Researcher: The surface our nanobody covers is a mostly helical face of a bacterial terminase, with hydrophobic side chains lying among charged ones.

The target sequence is MKPPKYLKRPGRQLFRRIQAEYGITDAGGIALLVRAAECQDRLAAAWKIIDEEGEVTRDRYGNSRLHPAMALEKDARAGFLQAMKQLNLDVEPLKSPGRQGKKF

The starting nanobody is QVQLQESGGGLVQAGGSLRLSCAASGSISRLNAVGWYRQAPGKQRELVAHSILGMVTSYADSVKGRFTISRDNAKNTVYLQMNSLKPEDTAVYYCNAEKWDRDGDLVEYWGQGTQVTVSS

In silico complex, binder last:
């Protein structure tokens, strides 16, 4: 299954890697994998902003504030973990074809 | 730029245990993946273990059940716990990290390696 064309490089890389390791082919599993890939794109975008601008900024009154990208990172990470949990991918991949790696 | 430094290698008797550490110069929670590779003399470097965002782990078949990858985000350190060591585990072990850079490229970083020698 090809990743959706709107995914950026981080999401496409995650999609291909997970699909290859676990052989996900069912429609429900692919939908969850797409959602995880979307979250990875958002994570990479947030990481780029934080790397460029730092975790802490100053508002117009001089007060220190967490960069808004920190909230974006938190939300995207939670979405990623939720999708991975629903895929049950906290287990090692099996060598057999198809999705069989939901447990060790 | 991510700098990785391994430690914890050494000589150990077969059946023994060893824990490798990999200290990173920056946040490991923002790395795409971290992992351990090894290279025995005259062989190609091979994957031992990797972890994507600390959630999806994978192990080489030869080490499954014996080795465990883990991390401490507060210390920016990745670990490899190696139990039931065999002489064939003898190799230089390298820490590896993957990071998406500012240009959207996936960049790999490597440590200098730490020697693990398992005597029979």

How do they meet?

Modeller: The structures and binding effects described here all come from computation, not from experiment. The binder's CDR2 covers a hydrophobic area around target Phe80, CDR1 reaches target Gln40 and Trp47, and CDR3 pairs with target Arg9, Arg17 and Asp51. Each step builds on the best design so far, the current lead.

Researcher: What happens with V56T and W100D?

Modeller: Binder Val56 rests against target Ile18, Tyr22 and Met84, and binder Trp100 against target Arg9, Pro10 and Gln13. Predicted binding is greatly reduced, and no reliable pose emerges. Both mutations remove nonpolar surface, a plausible cause, though their effects cannot be separated.

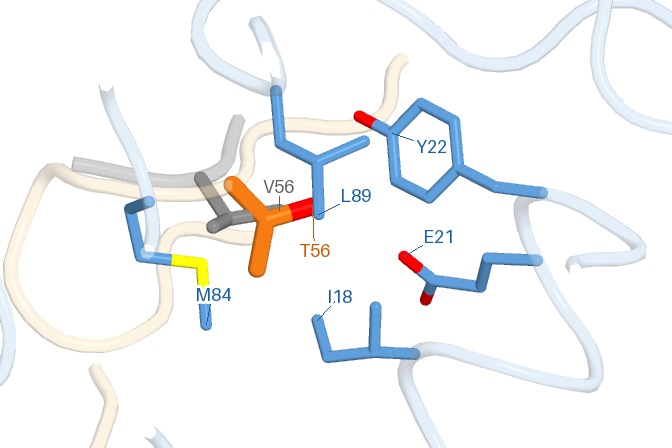
V56T overlaid on the earlier pose near target Ile18, Tyr22 and Met84, with the old side chain gray, the new one orange and target residues blue. Here and below, any dashes link polar atoms that lie close in one sampled model; the discussion ignores those that don't recur across predictions.

Researcher: And D103N with L106P?

Modeller: In CDR3, Asp103 grazes target Arg9 and Leu106 lies against target Gln13. By the model, this variant is far less likely to bind, and its placement is uncertain. Proline may distort the loop, or the lost negative charge may matter near the arginine.

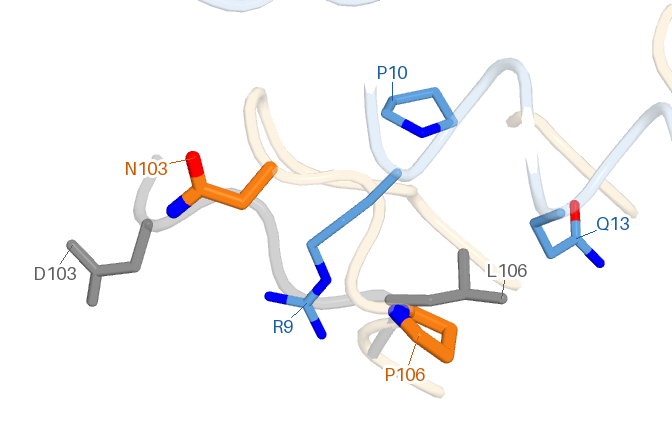
D103N and L106P overlaid on the earlier pose, beside target Arg9, Pro10 and Gln13.

Researcher: What about N32T alone?

Modeller: Binder Asn32, in CDR1, hydrogen-bonds to target Gln40. The mutation sharply reduces predicted binding, so the starting design remains the current lead. There is no dependable pose to inspect, but threonine is shorter and branched, and probably cannot reproduce the amide's hydrogen bond.

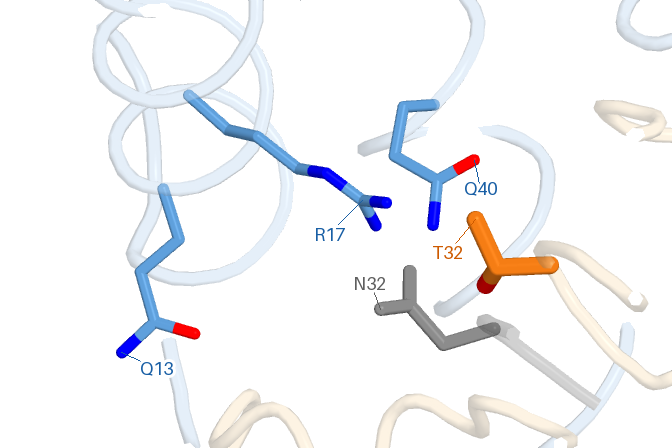
N32T beside target Gln13, Arg17 and Gln40.

Researcher: How does I52L fare?

Modeller: Binder Ile52, in CDR2, leans on target Arg17. Predicted binding is improved, making this the current lead. Leu52 reaches target Leu14 as well as Arg17, perhaps because its branch sits farther from the backbone. The binder also shifts: its Arg30 trades a salt bridge with target Glu73 for one with Asp51, and its Val56 leaves target Tyr22.

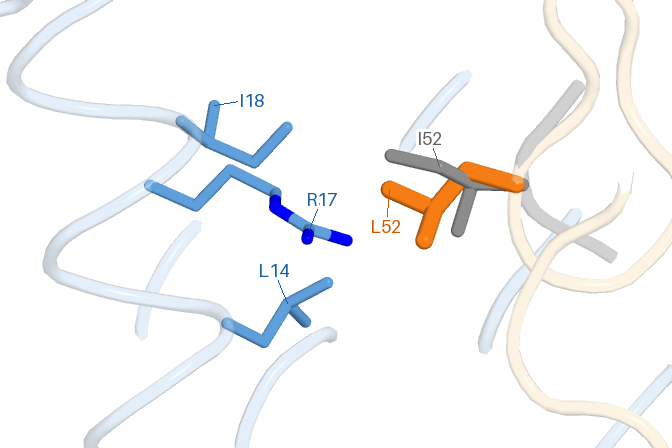
I52L beside target Leu14, Arg17 and Ile18.

Researcher: What do N32F and L53Q do?

Modeller: Binder Asn32 now only skims target Gln13, Arg17, Gln40 and Trp47. Binder Leu53 nestles among target Gln40, Leu43, Trp47 and Phe80, with a backbone hydrogen bond to Arg77. The pair leaves predicted binding much reduced.

In an altered pose, Phe32 meets target Leu14 and Arg17, while Gln53 retains only Phe80. Binder Trp100 gains target Gln40 and Trp47, but binder Arg30 and Lys99 lose their salt bridges to target Glu55 and Asp51, respectively. The new packing apparently fails to repay those losses.

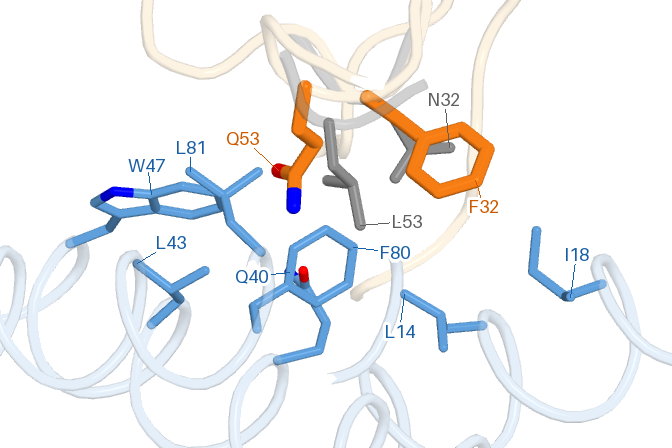
L53Q and N32F, with the old binder overlaid on the new pose, near target Leu14, Trp47 and Phe80.

Researcher: And G54W with V56Y?

Modeller: Binder Gly54 and Val56 form backbone-to-backbone hydrogen bonds with target Leu94 and Glu92, respectively, and the valine also touches Leu94. The model finds binding far less likely and gives no trustworthy pose. Large aromatic rings may crowd this close approach between backbones.

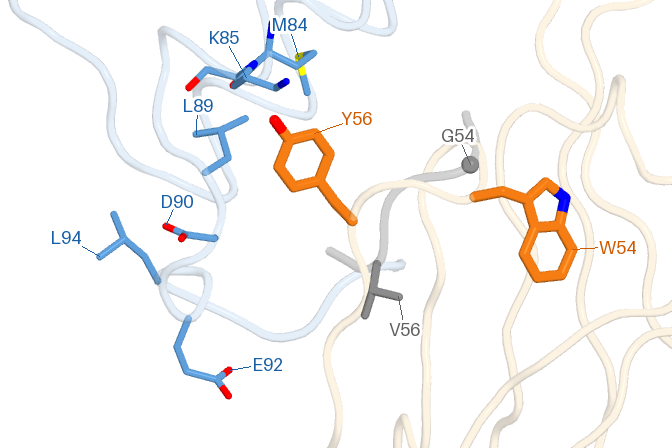
V56Y and G54W near target Met84, Glu92 and Leu94.

Researcher: What comes of L53Y with G104A?

Modeller: Binder Leu53 occupies the patch around target Leu43 and Phe80, while the backbone of binder Gly104 hydrogen-bonds to target Arg9. Predicted binding is strongly reduced, with no clear placement. Tyrosine could be too bulky, or alanine could restrict CDR3.

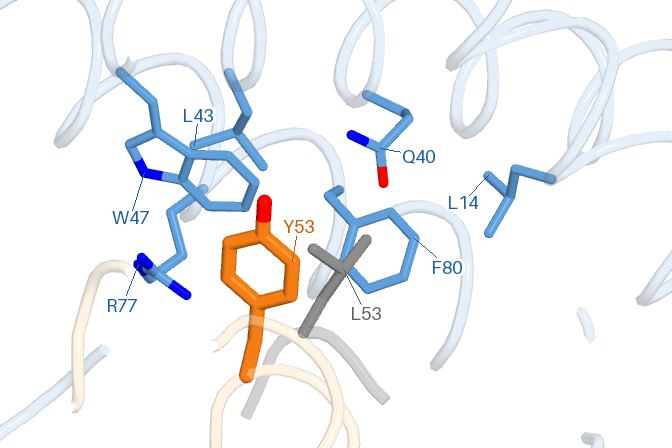
L53Y overlaid on the earlier pose, among target Leu43, Trp47 and Phe80.

Researcher: And L53Y by itself?

Modeller: Binder Leu53 starts with those same contacts. This variant, too, is far less likely to bind by the model, so tyrosine is enough to do the damage. No pose is reliable, but I infer that the patch accommodates a compact aliphatic group better than a long ring with a polar tip.

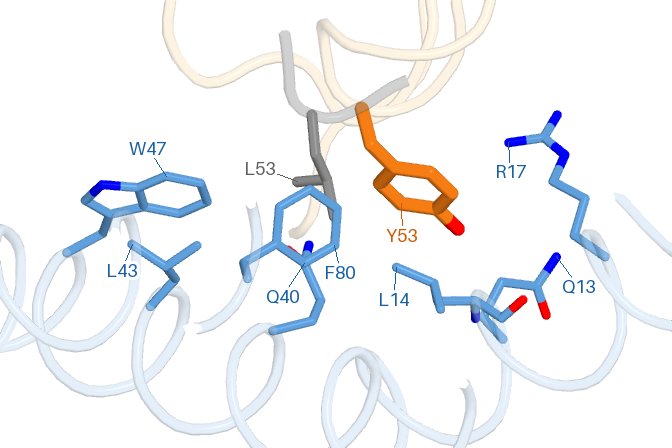
L53Y near target Gln40, Leu43, Trp47 and Phe80.

Researcher: What about L53I with W100Y?

Modeller: Binder Leu53 again starts in that patch, and binder Trp100 lies on target Pro10 and Gln13. Together the mutations improve predicted binding, and both join Leu52 in the current lead.

Ile53 keeps target Leu43 and Phe80 but gives up the leucine's other contacts. Tyr100 touches target Pro10 and Trp47 and hydrogen-bonds to Gln13. Binder Arg102 gains a backbone hydrogen bond to target Lys48, while binder Met55 leaves target Leu81. Tyrosine's mix of ring and hydroxyl may suit this partly polar site, though neither mutation is isolated.

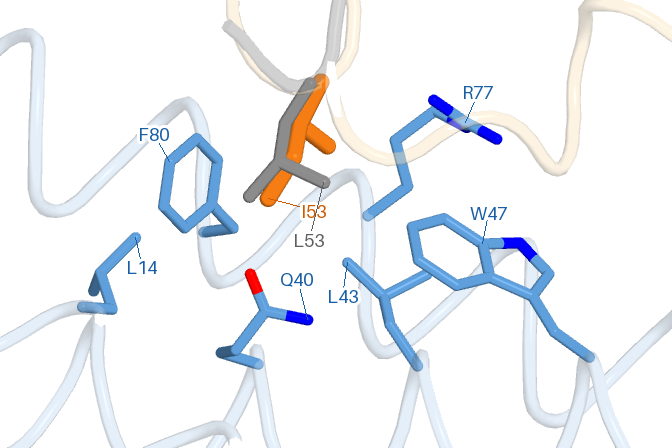
L53I among target Leu43, Trp47, Arg77 and Phe80.

Researcher: How does I53L with S58K compare?

Modeller: Binder Ile53 touches target Leu43 and Phe80, and binder Ser58 has no lasting partner. Predicted binding is essentially unchanged, so the current lead stays. Leu53 recovers its earlier contacts, Lys58 forms a salt bridge with target Glu21, and binder Gly54 and Met55 gain contacts too. Why these additions bring no benefit is unclear.

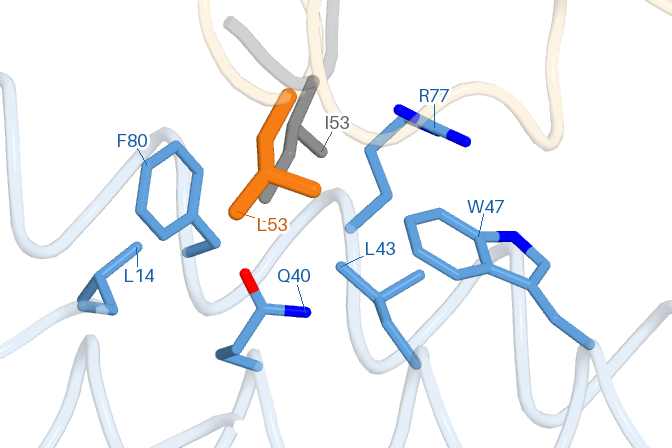
I53L among target Gln40, Leu43, Trp47 and Phe80.

Researcher: What does M55I do?

Modeller: Binder Met55 lies along target Met84, Leu89 and Asp90. By the model, the variant is about as likely to bind, and methionine stays. As the pose moves, Ile55 settles on target Phe80, Leu81 and Met84, binder Val56 reaches Met84, and the backbone of binder Ile53 bonds to target Arg77. One hydrophobic arrangement seems to substitute for another.

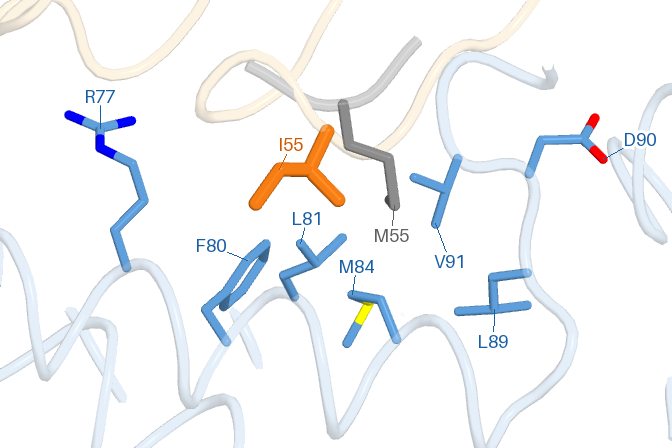
M55I near target Phe80, Leu81, Met84 and Leu89.

Researcher: And Y59T with L106P?

Modeller: Binder Tyr59 brushes target Glu92, and binder Leu106 is now only lightly in touch with target Gln13. Predicted binding is reduced. Thr59 has no stable contact, yet Pro106 sits against Gln13, binder Tyr100 bonds to target Gln40, and binder Asp105 gains packing with target Arg9. These contacts do not explain the decline. Proline might strain the loop, but it never appears alone.

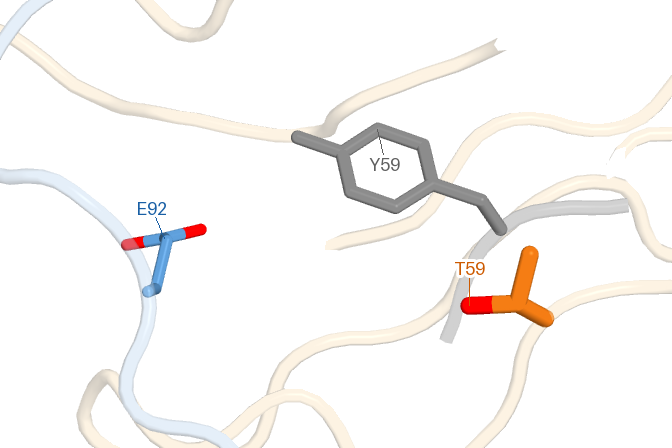
Y59T beside target Glu92.

Researcher: What happens with N32F and Y100W?

Modeller: Binder Asn32 lightly touches target Arg17, Gln40 and Trp47, while binder Tyr100 engages target Pro10, Gln13 and Trp47. Binding becomes much less likely in the model.

Phe32 meets target Leu14, Arg17 and Ile18. Trp100 bonds to the backbone of target Pro10 and contacts Pro10, Gln13, Leu14 and Gln40. However, the binder shifts, its Arg30 losing target Ile50 and Glu55, and its Ile53 losing target Leu43. Both steps containing Phe32 show these Arg30 losses, suggesting that the ring displaces CDR1.

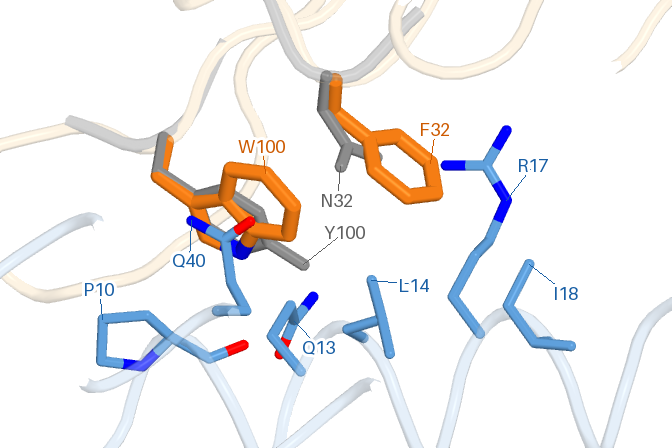
Y100W and N32F, with the old binder overlaid on the new pose, near target Pro10, Leu14 and Arg17.

Researcher: What about S58A with G104D?

Modeller: Binder Ser58 has no steady contact, and binder Gly104 just grazes target Arg9. Predicted binding is improved, and both mutations enter the current lead. Ala58 still lacks a partner, whereas Asp104 rests on target Pro10 and forms a salt bridge with Lys48. Binder Met55 regains target Leu81, and the backbone of binder Asp103 bonds to target Arg9. An acid suits these basic surroundings and is the likelier contributor, although alanine may help.

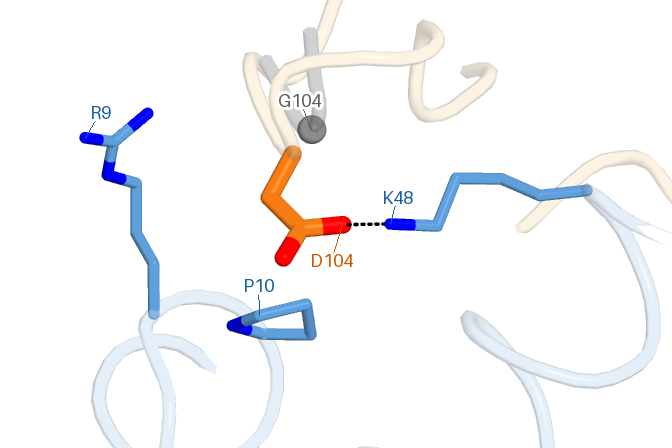
G104D beside target Arg9, Pro10 and Lys48.

Researcher: How do I53L and D104G fare?

Modeller: Binder Ile53 holds target Leu43 and Phe80, and binder Asp104 holds target Pro10 and Lys48. This step greatly reduces predicted binding. Leu53 adds target Trp47, but Gly104 merely skims target Arg9. In the shifted pose, Trp47 also gains binder Tyr100 and loses binder Asn32. Since I53L is tolerated alongside S58K, the missing aspartate is the more probable cause.

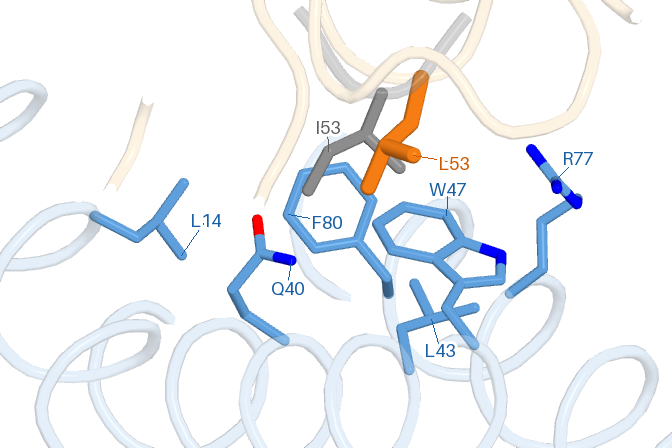
I53L beside target Leu43, Trp47 and Phe80.

Researcher: And S29F with G54F?

Modeller: Binder Ser29 makes a backbone hydrogen bond to target Arg77, which binder Gly54 only brushes. The variant is far less likely to bind, by the model. Phe29 lies against Arg77 without that bond, Phe54 adds no real contact, and the pose moves, separating binder Asn32 from target Trp47. Small residues probably let these loops seat properly, though either mutation could be responsible.

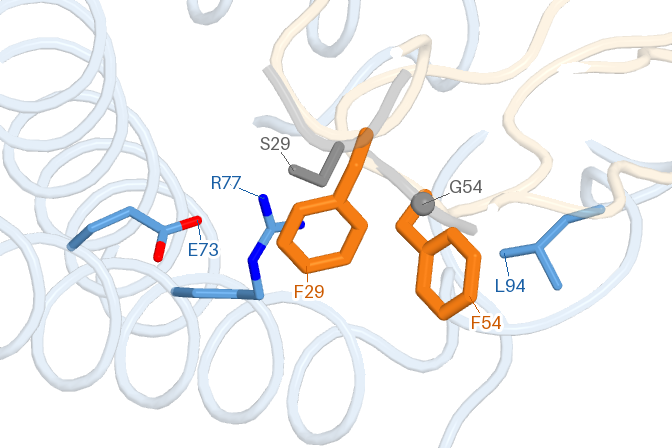
S29F and G54F near target Glu73, Arg77 and Leu94.

Researcher: Which design comes out best overall?

Modeller: The one carrying I52L, L53I, S58A, W100Y and G104D. Its predicted binding is greatly improved over the start, and its interface is modelled with confidence.

Its sequence is QVQLQESGGGLVQAGGSLRLSCAASGSISRLNAVGWYRQAPGKQRELVAHSLIGMVTAYADSVKGRFTISRDNAKNTVYLQMNSLKPEDTAVYYCNAEKYDRDDDLVEYWGQGTQVTVSS

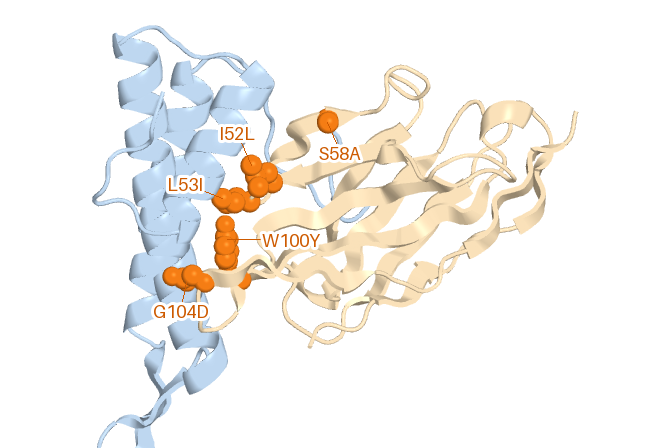
The whole final complex, with the target pale blue, the binder pale orange and side chains that differ from the start as orange spheres.

Researcher: So what does this target want from a binder?

Modeller: The predictions favor compact hydrophobic packing flanked by matched charges. In CDR2, that means leucine at 52, isoleucine or leucine at 53 against target Leu43 and Phe80, and methionine or isoleucine at 55 against target Phe80, Leu81 and Met84. In CDR1, they favor keeping Ser29 by target Arg77, Asn32 bonded to target Gln40, and Arg30 lying across target Trp47 and Ile50 to pair with Asp51 and Glu55.

In CDR3, they favor Tyr100 on target Pro10 and Gln13. The binder's acidic Glu98, Asp104 and Asp105 face target Arg17, Lys48 and Arg9, and its basic Lys99 and Arg102 face target Asp51 and Glu52. Among these charged positions only 104 is varied, so the case for the others rests on modelled contacts.

The clearest things to avoid are threonine at binder position 32 and tyrosine at 53. Paired mutations also cast doubt on aromatic rings at 29, 32, 54 and 56, glutamine at 53, threonine at 56, aspartate at 100 and proline at 106. The predictions do not favor extra packing that comes at the cost of the surrounding salt bridges.